A binder for this site has to cover exposed hydrophobic side chains, satisfy a stretch of open backbone, and accommodate the arginines and glutamates around them. The surface belongs to an NADPH-dependent FMN reductase-like domain-containing protein from Bacteroidota. All structures and binding outcomes here are computed, and none has been measured.

The target sequence: MNIVVISGSARPQRRSHQVALEVQRRLSNRQHSCSLLDVKALNLPLLENTLAETANPSAVLKETSASIAACDALVVVSPEHNGSYSGALKNTMDYFYQEYSRKVFGLVAVSSGMLGGVNAARNMQHYALRLHGIVYPEFLLTPKVQTLFTDGQLTDEGYGQRLDKFLDGFLWLAEAIKGAKEQKEK

The starting minibinder, 70 residues long: QRLLEFDENMSMEEAAEEALYYFQYHGLFSDEDFDYIIEVFEKYENGGYVSDSEREKLFEILLRLEQRNV

In silico complex, binder last:
Amino acid sequence: MNIVVISGSARPQRRSHQVALEVQRRLSNRQHSCSLLDVKALNLPLLENTLAETANPSAVLKETSASIAACDALVVVSPEHNGSYSGALKNTMDYFYQEYSRKVFGLVAVSSGMLGGVNAARNMQHYALRLHGIVYPEFLLTPKVQTLFTDGQLTDEGYGQRLDKFLDGFLWLAEAIKGAKEQKEK
Amino acid sequence: QRLLEFDENMSMEEAAEEALYYFQYHGLFSDEDFDYIIEVFEKYENGGYVSDSEREKLFEILLRLEQRNV
């Protein structure tokens, strides 16, 4: 499948980006085409006009739109900021709308605290549903992210097992929806 | 599926780890139990006092959620 992983932090020393890279790596190892949508690298300005409202959109906006529209599913990775997902994620994703419709969403929340970003996950779920996404019902919550990686490598076995279990369920849903879409096109 | 294991002498940190597995598999919607669990842990993490009655209610909720997974 074609999967987009969104890395939702624009902060310096963003630990949630390590989680996004690990998600991408594991999906690629499962033989999926997996691209990274990095909100920091995109560096979109504070939203004034959406893509649909822009007469001459930049190449970056057009390429991003095309990537989302062509994917079978998305995994959204965000730190928890002020009881929600990041402002950078919100700003970036709000540039697009129709591209998300009927896409399968997997939701990954990241925190330095003990609850693993649960408030961010619940808010991302509401947002993905408002975008007409099909949301995988289990979250991946990432508590105490500062303890999970050494030299860019995931060293916590328990988190790795939870990540694999999350991806198994997410991919099961994404394959089912892809199959249903292909059947309807016939 | 892993069952939640609770001991009344369990630390708040240990209880949080057990609750995370439950949230990952059941945390689709706000309900009174999930909101209470989150509020108590956020209070604790922010240095607030968690009373014996708050701790007892928290552990009763987590135990009840574990039993529903059997």
């Amino acid at each position: 499948m074609n999967i987009v992983v969104i890395s939702g932090s624009a902060r310096p020393q963003r630990r949630s980006h390590q989680v996004a890279l690990e998600v991408q790596r594991r999906l690629s190892n499962r033989q999926h085409s997996c691209s990274l949508l990095d909100v920091k690298a995109l560096n979109l300005p504070l939203l004034e006009n959406t893509l649909a409202e822009t007469a001459n959109p930049s190449a970056v906006l057009k390429e991003t739109s095309a990537s989302i529209a062509a994917c079978d599913a998305l995994v959204v990775v965000s730190p928890e900021h002020n009881g929600s997902y990041s402002g950078a994620l919100k700003n970036t994703m709000d540039y697009f709308y129709q591209e998300y419709s009927r896409k399968v969403f997997g939701l990954v929340a990241v925190s330095s605290g003990m609850l693993g970003g649960v408030n961010a996950a619940r808010n991302m779920q509401h947002y993905a549903l408002r975008l007409h996404g099909i949301v995988y019902p289990e979250f991946l919550l990432t508590p105490k992210v500062q303890t999970l990686f050494t030299d860019g490598q995931l060293t916590d076995e328990g988190y790795g097992q939870r990540l694999d279990k999350f991806l198994d369920g997410f991919l099961w849903l994404a394959e089912a929806i892809k199959g249903a879409k292909e059947q309807k096109e016939k | 599926q892993r069952l939640l294991e609770f001991d009344e002498n369990m630390s708040m940190e240990e209880a949080a780890e057990e609750a995370l597995y439950y949230f990952q598999y059941h945390g689709l919607f706000s309900d009174e139990d999930f909101d209470y669990i989150i509020e108590v842990f956020e209070k604790y993490e922010n240095g607030g006092y968690v009373s014996d009655s708050e701790r007892e209610k928290l552990f009763e909720i987590l135990l009840r959620l574990e039993q529903r997974n059997v």

The binder's first helix lies against target Met114, Leu115 and the stretch from Phe139 to Pro143. Its second helix also covers Met114 and Leu115, and reaches target Arg122. Each mutant is made from, and compared with, the best design so far, called the working design.

The form carrying Y21W, D35N, E42L and E45P is predicted to grip the target less tightly, and has no reliable bound structure. Originally, binder Tyr21 rests against target Arg162, Asp35 pairs with target Arg122, Glu42 hydrogen-bonds to target Asn119, and Glu45 to the backbone of target Met114. Losing those polar groups could hurt, as could putting proline in a helix, but the effects cannot be separated.

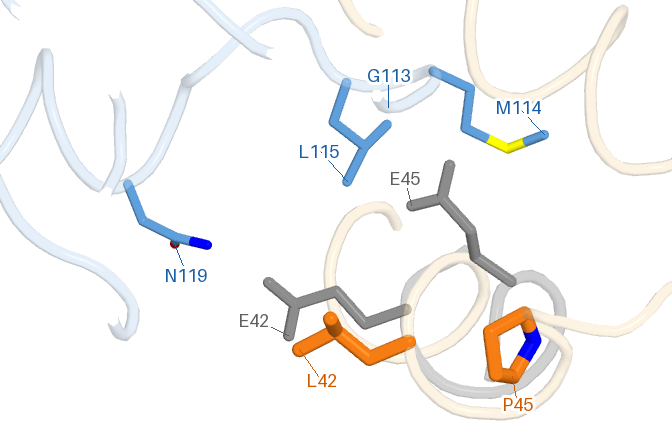
E42L and E45P laid onto the earlier pose, with old side chains gray, new ones orange, and target Gly113, Met114, Leu115 and Asn119 blue. Each close-up shows one of several predicted models, with close polar atoms joined by dashes; the text goes by what most predictions agree on, which may be fewer bonds.

With A16Y and Q24T, predicted affinity worsens. In the first helix, Ala16 touches target Met114, while Gln24 hydrogen-bonds with target Phe139 and Arg162. The mutant cannot be placed with confidence, but tyrosine may crowd the methionine, and threonine may lack glutamine's reach.

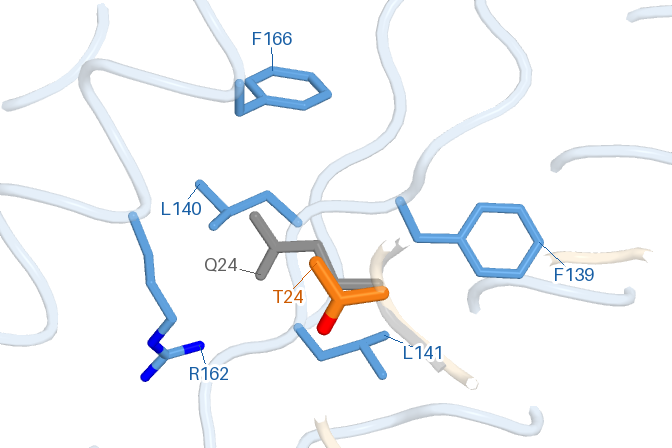
Q24T beside target Phe139, Leu140, Leu141, Arg162 and Phe166.

Y25R and E45R produce looser modelled binding than the working design. Binder Tyr25, in a loop, had rested against target Glu138 and Lys165, and binder Glu45 against target Gly113 and Met114. Where the arginines go is uncertain, though losing Glu45's hydrogen bond is a plausible cost.

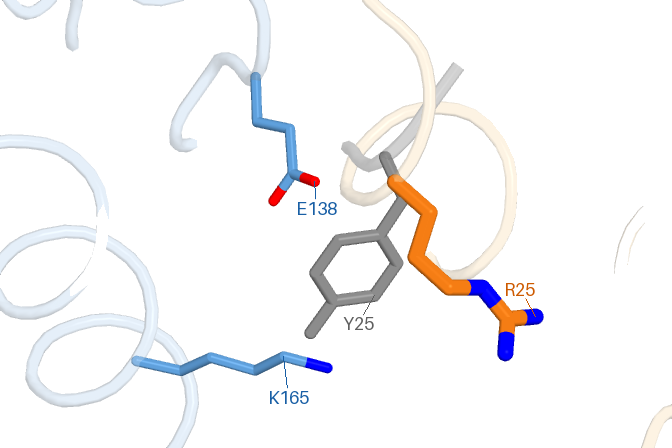
Y25R beside target Glu138 and Lys165.

The combination A16R, Y21F, Y25W and Y44H registers as a predicted affinity loss. Binder Ala16 and Tyr44 both touch target Met114, which may be poorly served by more polar neighbours. The other substitutions alter rings lying against target Arg162, Glu138 and Lys165. With no dependable pose, the cause stays open.

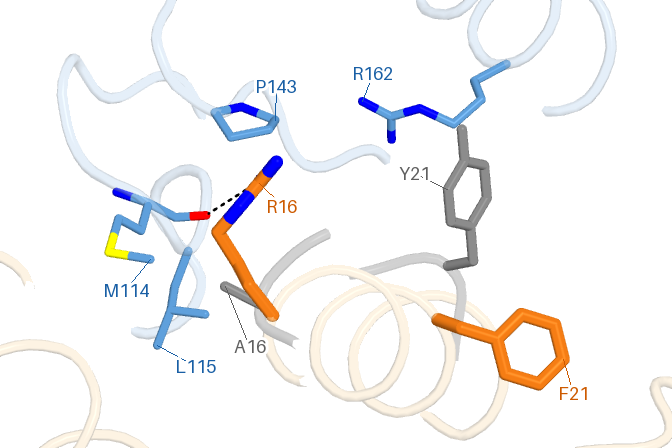
A16R and Y21F with target Met114, Leu115, Pro143 and Arg162.

The Q24K and Y25T form is expected to grip about as tightly, and is not kept. Binder Lys24 gives up glutamine's hydrogen bonds and sits near the like charge of target Lys165, while Thr25 only grazes target Glu138. The binder shifts, bringing its Asp31 and Phe34 against target Arg122, which may compensate.

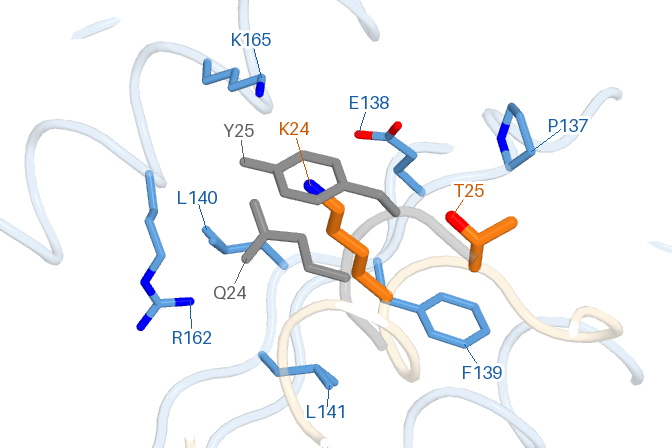
Q24K and Y25T with target Pro137 through Leu141, Arg162 and Lys165.

For F41L and E45L, computed affinity falls. In the second helix, Phe41 covers target Met114 and Leu115, and Glu45 bonds to the Met114 backbone. A leucine side chain cannot make that bond, a possible explanation, although the mutant's placement is uncertain.

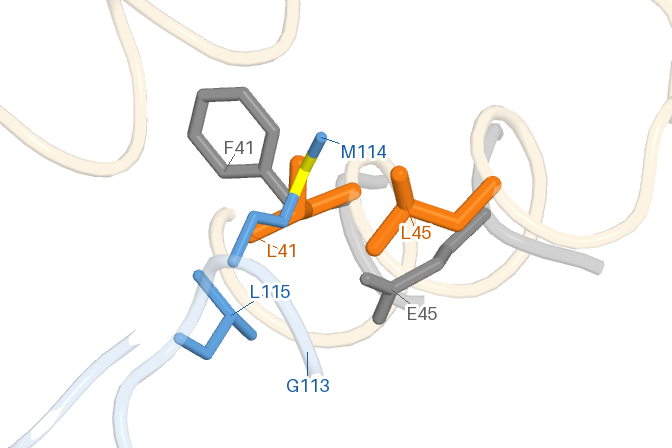
F41L and E45L laid onto the earlier pose, with target Gly113, Met114 and Leu115.

L20V and Y25R produce tighter predicted binding, and both enter the working design. Binder Val20 keeps leucine's contacts with target Leu115 and Leu141 but lets go of Pro143. Binder Arg25 trades tyrosine's packing for a position near the positive target Lys165. These contacts do not explain the gain, but Y25R, earlier part of a losing pair, is evidently tolerable in other company.

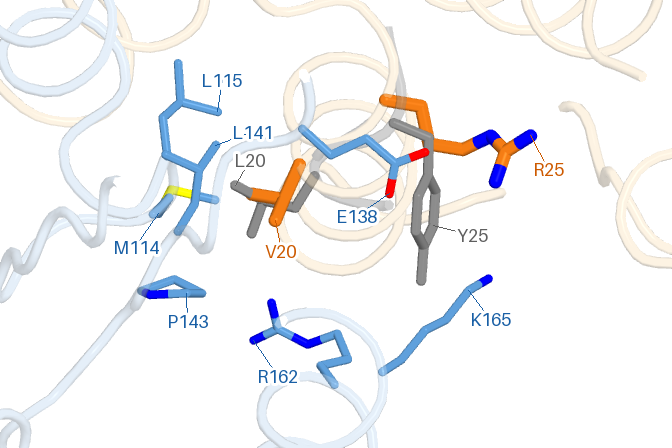
L20V and Y25R with target residues including Leu115, Glu138, Leu141, Pro143 and Lys165.

H26P and L65G register as a predicted affinity gain and are carried forward. In the binder's loop, His26 had no steady partner, whereas Pro26 lies against target Pro137. Position 65, in the third helix, makes no lasting contact either way. Binder Asp31 also gains a salt bridge to target Arg122, while Leu28 loses its packing. Proline may settle the loop, though its contribution is not isolated.

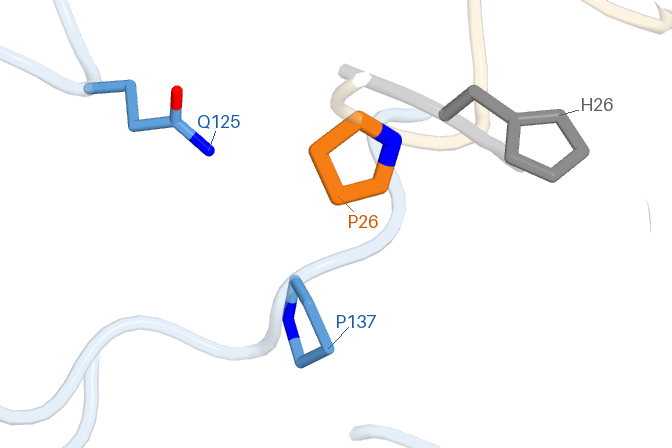
H26P beside target Gln125 and Pro137.

The Q24E and R68V form is predicted to hold the target less tightly. Binder Glu24 keeps glutamine's hydrogen bonds to the backbone of target Phe139 and Leu141, and turns the hydrogen bond with Arg162 into a salt bridge. That looks favourable, and binder position 68 has no steady contact before or after. The cost may lie elsewhere: binder Val20 leaves target Pro143, and Arg25 loses a salt bridge to target Glu138.

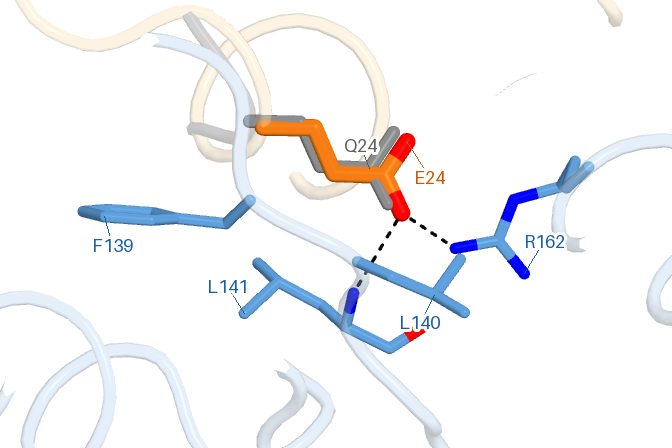
Q24E beside target Phe139, Leu140, Leu141 and Arg162.

With Q24E, F29L, D31E and I61A, predicted affinity improves, and all four join the working design. Binder Glu24 again pairs with target Arg162, and Glu31 preserves aspartate's bridge to target Arg122. Positions 29 and 61 make no steady target contact, but binder Phe23 now reaches target Leu141, Asp35 pairs with target Arg122, and Ile38 meets target Val118. Since Q24E also appears in the preceding mutant, its companions probably decide the difference, perhaps by adjusting how the helices sit.

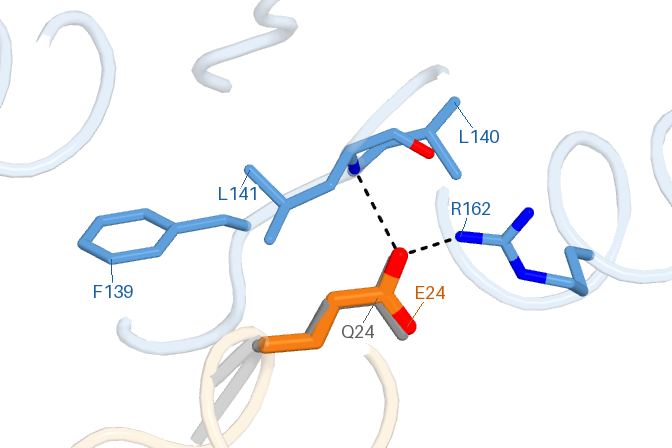
Q24E in this mutant, with target Phe139, Leu140, Leu141 and Arg162.

A19G and E45V produce far looser modelled binding. Binder Val45 still touches target Met114, but loses glutamate's hydrogen bond to that backbone and its contact with Gly113. Binder Ala19 only brushed target Leu115, yet glycine may loosen the first helix: nearby Ala16 and Val20 both lose their hydrophobic contacts.

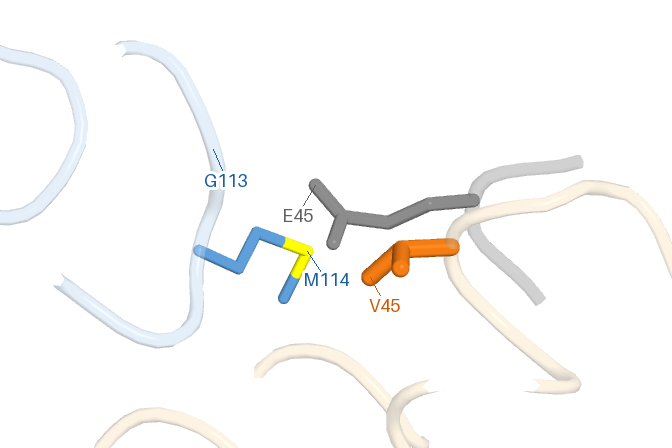
E45V beside target Gly113 and Met114.

E18L and Y22F come out as a predicted affinity gain and are kept. Neither first-helix position has a steady target contact before or after. Binder Ile38 gains packing against target Leu115, while Glu42 approaches the like charge of target Glu80. The benefit may be indirect, as the contacts offer no clear explanation.

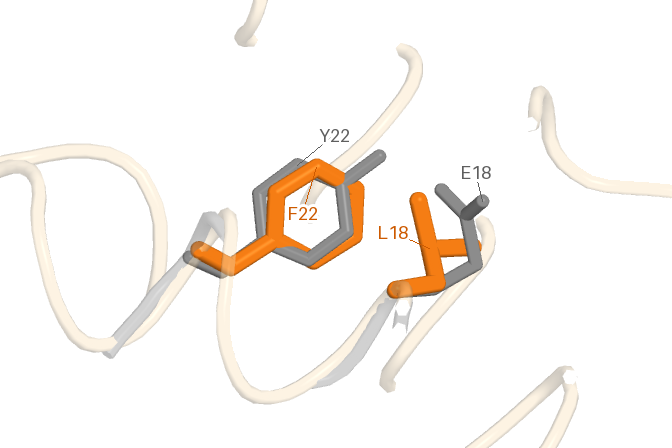
E18L and Y22F, with no target residue close enough to draw.

The V20F and F41M form is expected to grip less tightly. Binder Phe20 keeps target Leu141 and reaches Pro143 and Arg162, but abandons Leu115. Binder Met41 loses phenylalanine's contact with target Met114, as binder Glu13 and Ala16 lose theirs. The larger ring at position 20 may push the first helix off this patch.

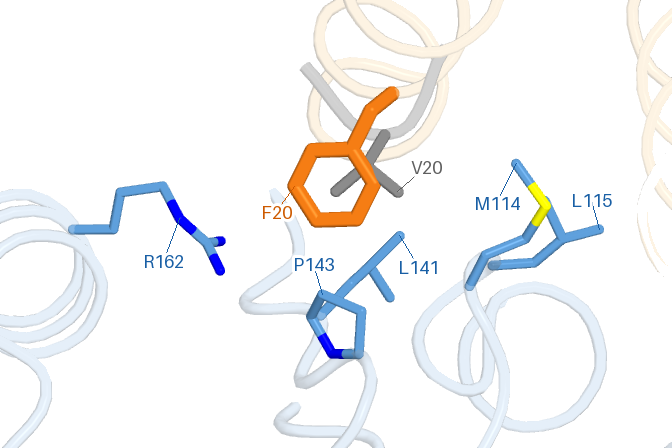
V20F with target Met114, Leu115, Leu141, Pro143 and Arg162.

With Y21F and F41L, predicted affinity is about maintained, and the working design stays unchanged. Binder position 21 now has no steady partner with either ring. Binder Leu41 keeps target Leu115 but loses Met114, suggesting that this particular methionine contact is dispensable and may not explain the earlier losses involving position 41.

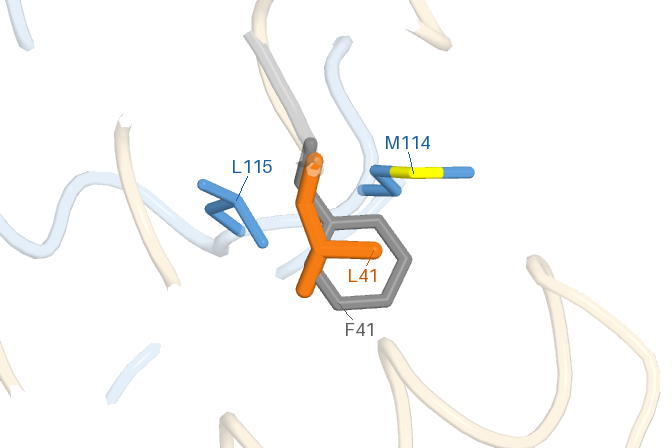
F41L beside target Met114 and Leu115.

E24D and F34Y produce far looser predicted binding. Binder Asp24 retains the backbone hydrogen bonds and the salt bridge to target Arg162, but no longer packs against target Phe139 and Leu141. Binder Tyr34 touches target Val118 and Arg122 just as phenylalanine did. Glutamate's extra methylene may therefore matter, although a penalty from tyrosine's hydroxyl cannot be excluded.

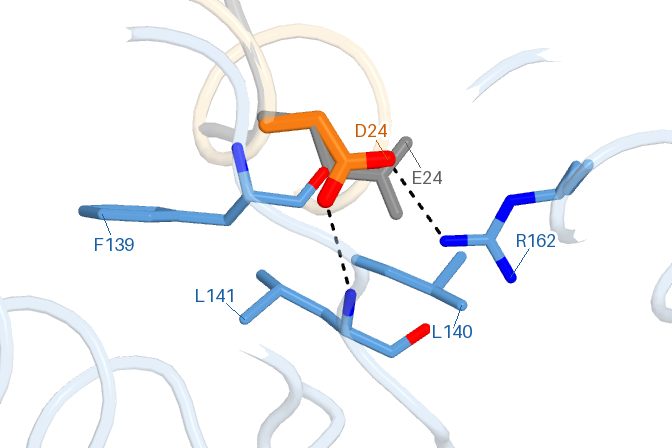
E24D beside target Phe139, Leu140, Leu141 and Arg162.

The best design overall carries E18L, L20V, Y22F, Q24E, Y25R, H26P, F29L, D31E, I61A and L65G. It has a confidently modelled interface and is predicted to bind far better than the start.

Its sequence: QRLLEFDENMSMEEAAELAVYFFERPGLLSEEDFDYIIEVFEKYENGGYVSDSEREKLFEALLRGEQRNV

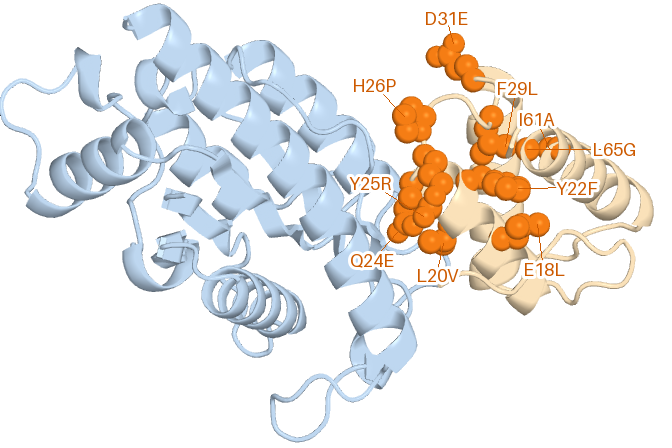
The final complex, with the target pale blue, the binder pale orange, and side chains that differ from the start as orange spheres.

The predictions favor a hydrophobic cover over target Met114, Leu115, Val118 and Leu141, supplied by binder Ala16, Val20, Phe23, Phe34, Ile38, Phe41 and Tyr44. Compact side chains appear to suit positions 16 and 20, while position 41 can accept leucine. In the loop, binder Pro26 fits against target Pro137.

Around that cover, they favor well-placed acids on the binder: Glu24 lying along target Phe139 and Leu141 and pairing with Arg162, Asp35 pairing with target Arg122, and Glu45 bonding to the backbone of target Met114. They disfavor mutants that replace Glu45, shorten position 24, add bulk at 16 or 20, or put glycine at 19. Each of those substitutions comes with others, so each warning remains an inference.